# Refining a minibinder against a DUF4038 protein

The target was a DUF4038 domain-containing protein from Bacteroidota, possibly just one domain of it. Its site included a strand running from asparagine to glutamine, with hydrophobic patches, aromatic rings and basic side chains around it.

Target sequence: MTFGKLDREGVTKYFQDRKEKGFNVVQVMVLHSLNVTNVYGDKALVNEDVSKPLTTAGNNFNNPQEYDYWDHVDYTLDVAQKNGIYVAMVPVWGTNVSKGNKVSKEQAQQYAQFLADRYKNRTNII

Starting minibinder, 73 residues: MDEKELLRFVLLLIEFMQENGDTEDDEESAEKIAREIPEIGKENGFDVKVEIELDDFDEDDDEFYLIEAAIRQ

All structures and effects on binding were computed predictions, not measurements.

In the starting model, the binder's second strand paired with the target strand from Asn24 to Gln27. Its first helix lay against target Val25, Tyr86 and Ile126, while acidic residues on its first strand reached target Thr2, Tyr14 and Arg18. Each round applied several swaps to the incumbent, the best design so far.

## Round 1: E3D, E24Q, A70L

As a result of E3D, E24Q and A70L, predicted affinity was lost. Binder Leu70 added contact with target Gly22, and Gln24 in the binder's loop traded packing on target Met29 for a hydrogen bond to Gln27. Next door, binder Asp25 let go of target Trp93 and Thr95, which may have outweighed the gains.

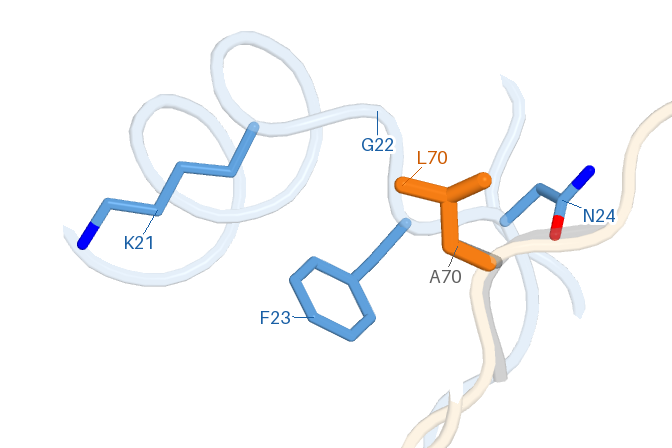
A70L beside target Gly22 and Phe23, with the old side chain gray, the new one orange and target residues blue. These views use one predicted model apiece and draw its polar contacts as dashes; some don't hold up in repeat predictions, and the text doesn't count them.

## Round 2: D55M, D58S, D62Y

Modeled together, D55M, D58S and D62Y appeared to leave binding about the same, so the starting design stayed. Binder Met55 still touched target Thr2 but lacked aspartate's hydrogen bonds. The larger binder Tyr62 reached beyond target Trp93 to His32 and Ser33, perhaps compensating.

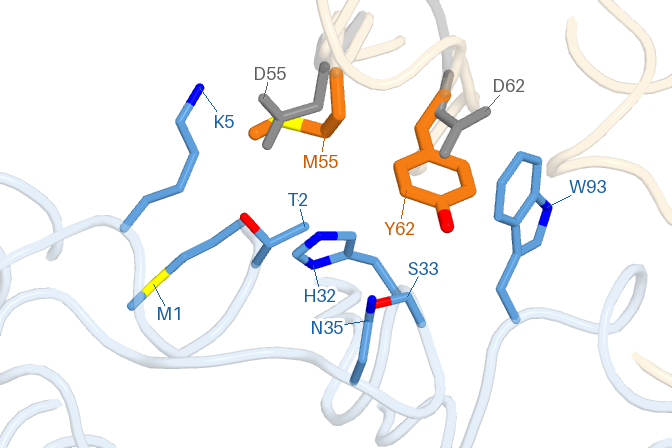
D62Y and D55M with target Thr2, His32, Ser33 and Trp93.

## Round 3: L11T, I67V, A69R

For L11T, I67V and A69R, the predicted call was greatly reduced binding. Binder positions 67 and 69 lost their backbone hydrogen bonds to target Asn24, Val25 and Gln27, and the binder shifted. A long, charged arginine may have been hard to accommodate where the strands paired.

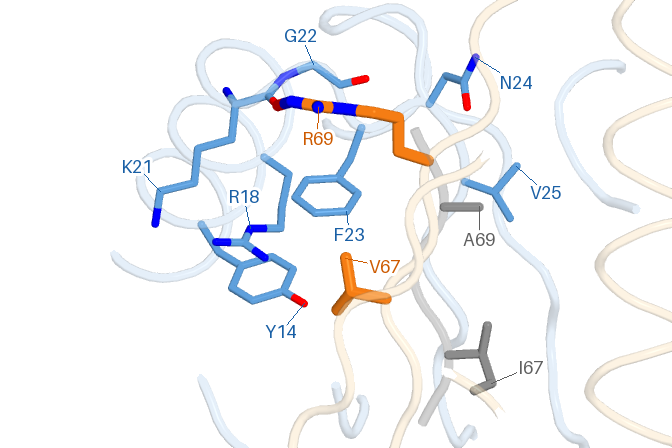
I67V and A69R with target Arg18, Gly22 and Phe23.

## Round 4: L6M, F64R, I71H, R72S

The L6M, F64R, I71H and R72S variant was predicted to be a far worse binder than the incumbent. It could not be placed reliably, so its contacts were unknown. Binder Phe64 had nestled among target Met29, His32 and Trp93, a largely nonpolar patch that plausibly disfavored arginine.

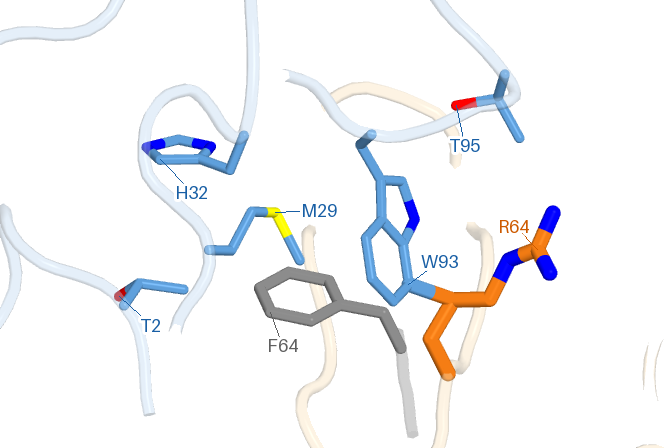
F64R with target Met29, His32 and Trp93.

## Round 5: D25I, E53W, L66M, I71T

The variant with D25I, E53W, L66M and I71T behaved as a severely compromised binder in the model. Binder Ile25 could not replace aspartate's hydrogen bonds to target Trp93 and Thr95, and bulky binder Trp53 gave up those to target Met1 and Tyr14. In the shifted pose, binder Met66 only grazed the surface leucine had covered.

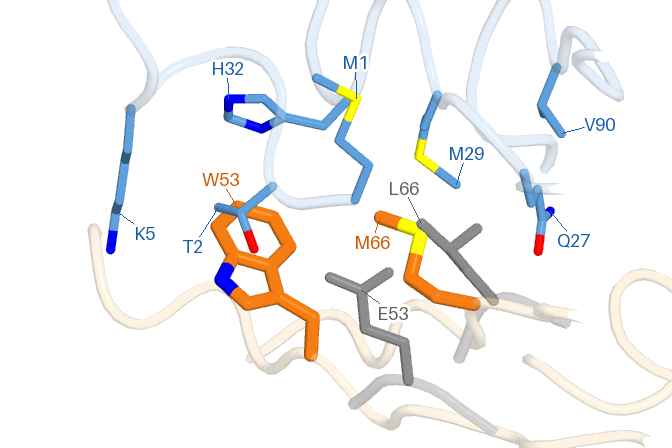
L66M and E53W with target Met1, Thr2, Gln27, Met29 and His32.

## Round 6: E51P, F57Y, L66Y

With E51P, F57Y and L66Y, much predicted affinity was lost. No dependable pose emerged to explain why. Proline could not keep binder Glu51's salt bridge to target Arg18 and generally suits strands poorly, but either tyrosine might also have contributed.

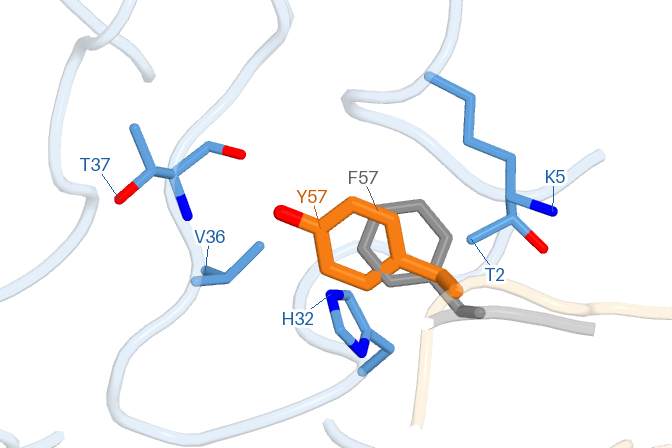
F57Y laid onto the earlier design's pose, near target Thr2, Lys5 and His32.

## Round 7: D25E, E51T, E53L

Modeling D25E, E51T and E53L suggested essentially unaffected binding, and the starting design remained the incumbent. The binder's first strand surrendered its salt bridge to target Arg18 and hydrogen bonds to Met1 and Tyr14. The longer binder Glu25 bonded to the backbone of target Gly94 and Thr95, possibly balancing those losses.

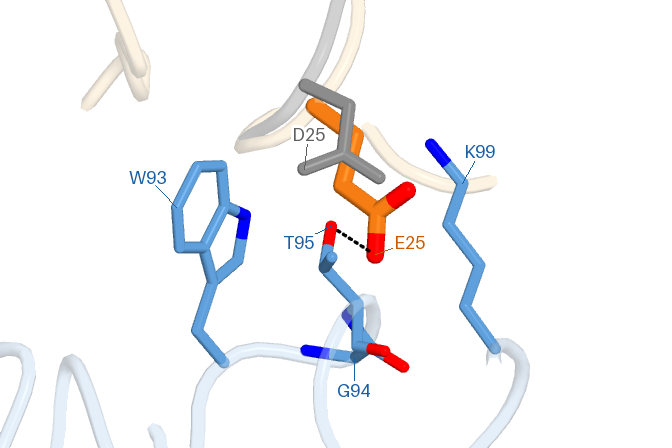
D25E with target Trp93, Gly94 and Thr95.

## Round 8: L11M, K49R, A69L

For L11M, K49R and A69L, the prediction was enhanced binding, making this the new incumbent. Binder Leu69 preserved the strand pairing and added hydrophobic packing against target Val25. Binder Arg49 hydrogen-bonded to the backbone of target Lys21, whereas lysine had merely brushed target Phe23. Both additions plausibly helped, as might a new hydrogen bond from binder Glu3 to target Tyr86. Binder Met11 retained contact with target Ile126.

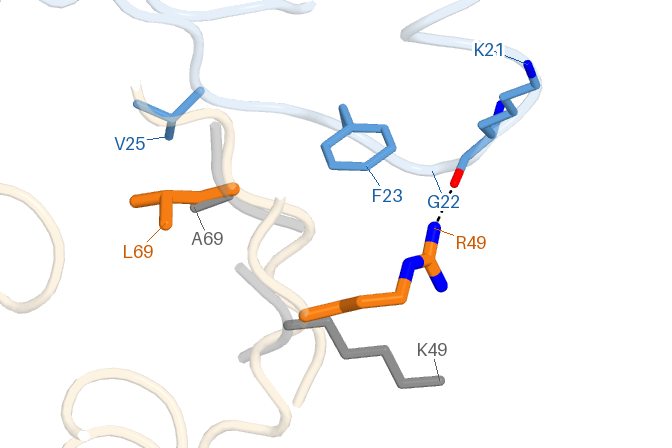
A69L and K49R with target Lys21, Phe23 and Val25.

## Round 9: L6M, E24H, E68D

The L6M, E24H and E68D variant was a better predicted binder than the incumbent and replaced it. Binder Met6 settled against target Tyr86, while binder His24 touched target Val90 as well as Met29. A ring may have suited that nonpolar pair better than a carboxylate. The shorter binder Asp68 kept the salt bridge to target Arg18 and exchanged a hydrogen bond to Tyr14 for one to the Gln27 backbone.

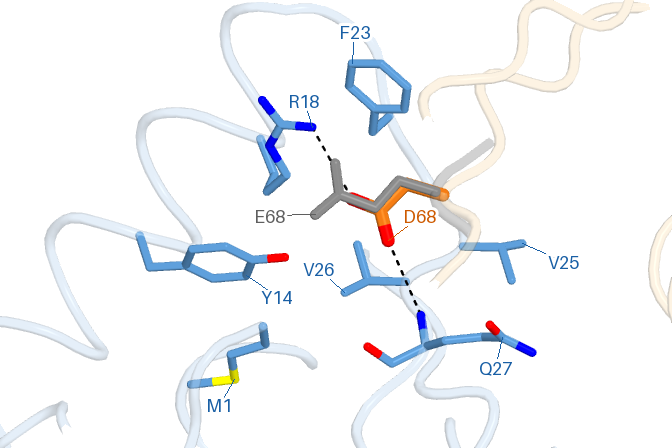
E68D with target Tyr14, Arg18 and Gln27.

## Round 10: D25E, R49M, D68Y, L69Q

The variant carrying D25E, R49M, D68Y and L69Q behaved as a much weaker binder in the prediction. Binder Tyr68 lacked the salt bridge to target Arg18 and took over position 69's backbone bonds to target Asn24 and Val25. The strand had apparently slipped register, perhaps keeping a hydrophobic side chain on target Val25.

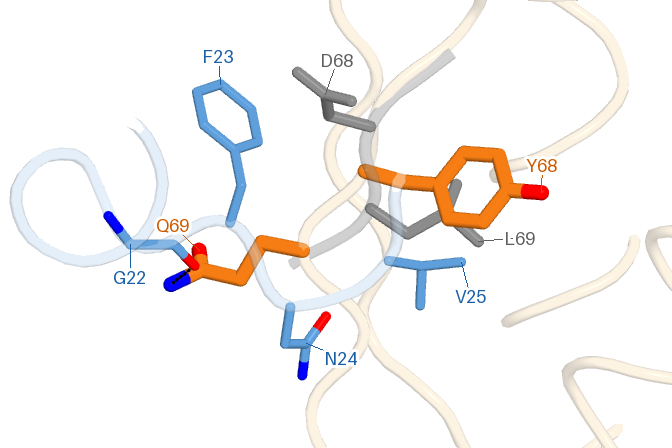
D68Y and L69Q near target Gly22, Asn24 and Val25, with the old binder laid onto the new pose.

## Round 11: R49Q, D55L, D58E

As a result of R49Q, D55L and D58E, computed affinity fell sharply. Binder Gln49 bonded to target Arg18 instead of Lys21, binder Leu55 lost the bonds to target Thr2, and binder Glu58 dropped a salt bridge to target Lys5. The whole pose moved, obscuring which loss mattered most.

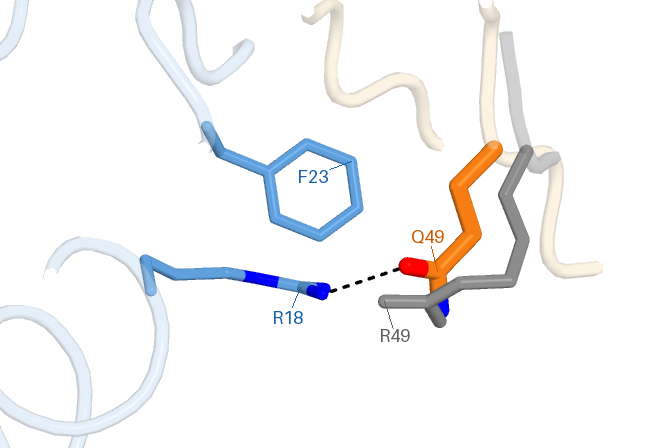
R49Q near target Arg18 and Phe23, with the old binder laid onto the new pose.

## Round 12: E3I, E51D, D55N, L66Q

When modeled, E3I, E51D, D55N and L66Q appeared to impair binding severely. Binder Asp51 kept the salt bridge to target Arg18, but the binder shifted, and hydrogen bonds to target Tyr86 and Thr2 disappeared. Binder Gln66 left target Met1 and Gln27, suggesting that a polar amide substituted poorly for leucine.

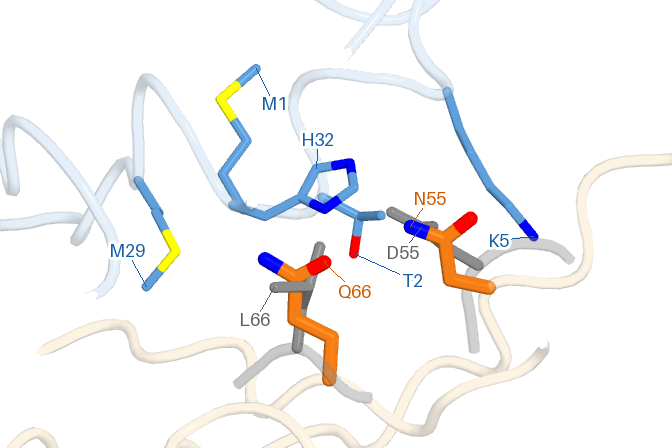
L66Q and D55N near target Met1, Thr2 and Lys5, with the old binder laid onto the new pose.

## Round 13: L7W, F64I, L69E

The predicted call on L7W, F64I and L69E was far weaker binding. In a displaced pose, binder Ile64 only skimmed target Trp93, and binder Glu69 lost the strand pairing. As with arginine and glutamine earlier, a polar residue at this position seemed ill matched to target Val25.

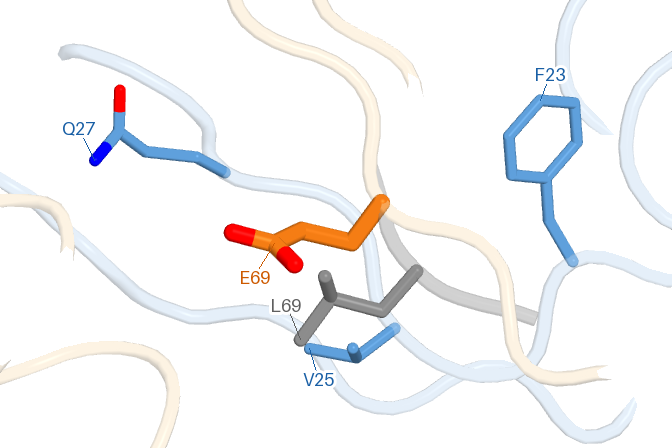
L69E with target Phe23, Val25 and Gln27.

## Round 14: E15R, T23G, I33L, F64M

The E15R, T23G, I33L and F64M variant was predicted to bind better than the incumbent and was carried forward. Flexible, nonpolar binder Met64 held target Met29 and Trp93, though not His32, and binder Asp25 moved its packing from target Trp93 to Thr95. The other swapped residues made no lasting target contact, so the contacts left the gain unexplained.

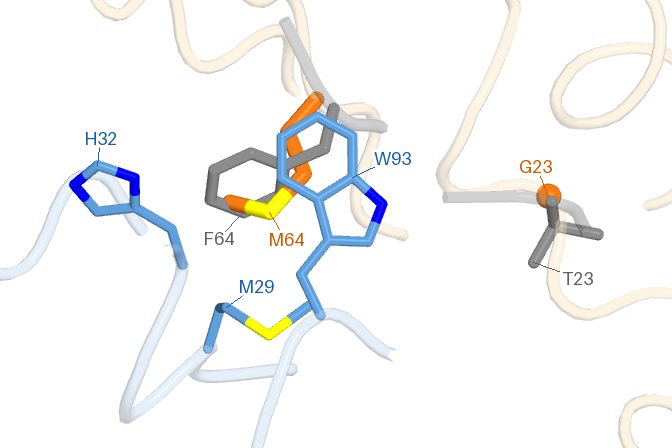
F64M and T23G with target Met29, His32 and Trp93.

## Round 15: E3L, D55I, I67F

The variant with E3L, D55I and I67F behaved as a compromised binder in the model. Nonpolar side chains at binder positions 3 and 55 forfeited hydrogen bonds to target Tyr86 and Thr2. Binder Phe67 kept its backbone bond to target Gln27 but no longer packed against it. Any of these losses could have contributed.

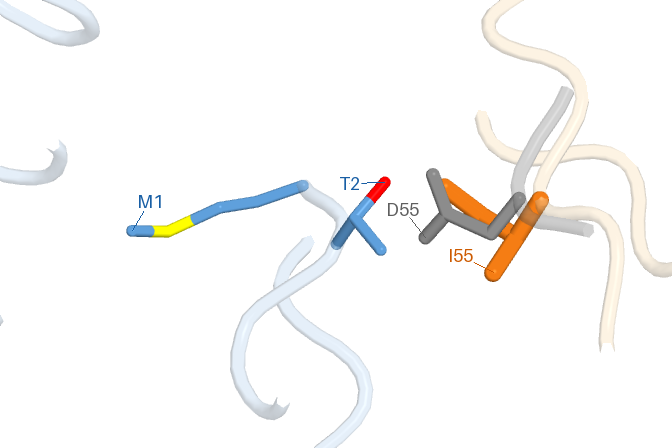
D55I with target Met1 and Thr2.

## Round 16: M17Q, D62Y, I67T

With M17Q, D62Y and I67T, predicted affinity dropped steeply. Binder Thr67 lost the backbone bond to target Gln27, and binder Glu3 and Met6 left target Tyr86. Binder Tyr62 still rested on target Trp93 and had appeared tolerable in round 2, making the other swaps likelier causes.

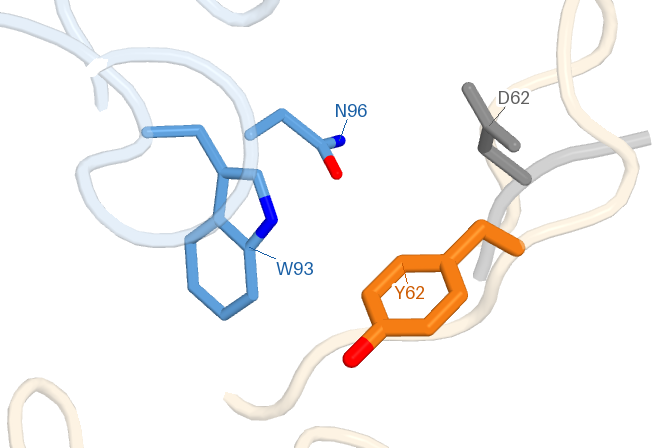
D62Y with target Trp93 and Asn96.

## Round 17: L7Q, H24Y, E51L

Modeled together, L7Q, H24Y and E51L appeared to impair binding, and the incumbent stayed. Polar binder Gln7 lost target Ile126, while the larger binder Tyr24 exchanged target Met29 for Trp93. Binder Leu51 could not form a salt bridge with target Arg18, but binder Glu53 supplied one, so the lost packing may have mattered more.

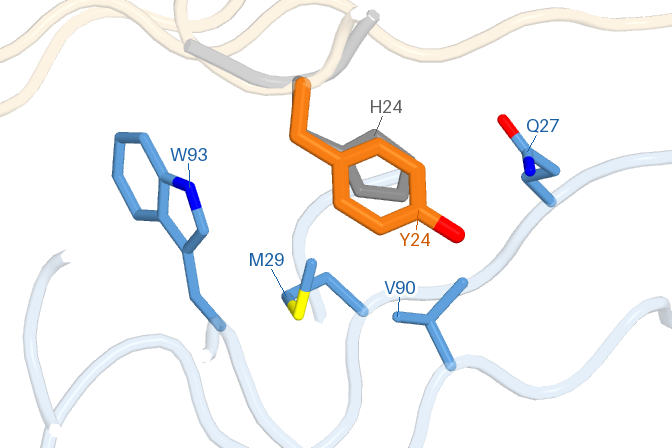
H24Y with target Met29, Val90 and Trp93.

## The final design

The round 14 design was the overall best, with a confidently modeled interface and far better predicted binding than the start. It combined L11M, K49R and A69L from round 8, L6M, E24H and E68D from round 9, and E15R, T23G, I33L and F64M.

Final sequence: MDEKEMLRFVMLLIRFMQENGDGHDDEESAEKLAREIPEIGKENGFDVRVEIELDDFDEDDDEMYLIDLAIRQ

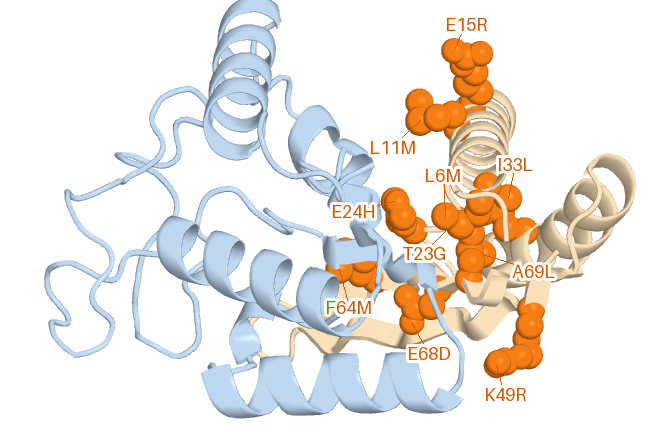
The final complex, with the target pale blue, the binder pale orange and side chains that differ from the start as orange spheres.

## What this target wants from a binder

Because swaps always came in groups, preferences at single positions remained inferences. Above all, the predictions favored intact pairing between binder positions 67 to 71 and the target strand, with binder Ile67 on target Gln27, binder Leu69 on target Val25, and an acid at binder position 68 facing target Arg18.

Around that strand, they favored hydrophobic cover: binder Met6, Leu7, Val10 and Ile14 over target Tyr86, Val25 and Ile126, and binder Met64 and Leu66, joined by His24, around target Met29. Polar contacts completed the interface, linking binder Glu3, Asp25, Arg49 and Asp55 to target Tyr86, Thr95, Lys21 and Thr2, respectively.

The predictions disfavored variants with polar or charged residues at binder position 69 or replacements for binder Leu66 or Ile67. They tolerated losing the acids at binder positions 51, 53 or 55 only in variants that gained contacts elsewhere and kept the strands paired.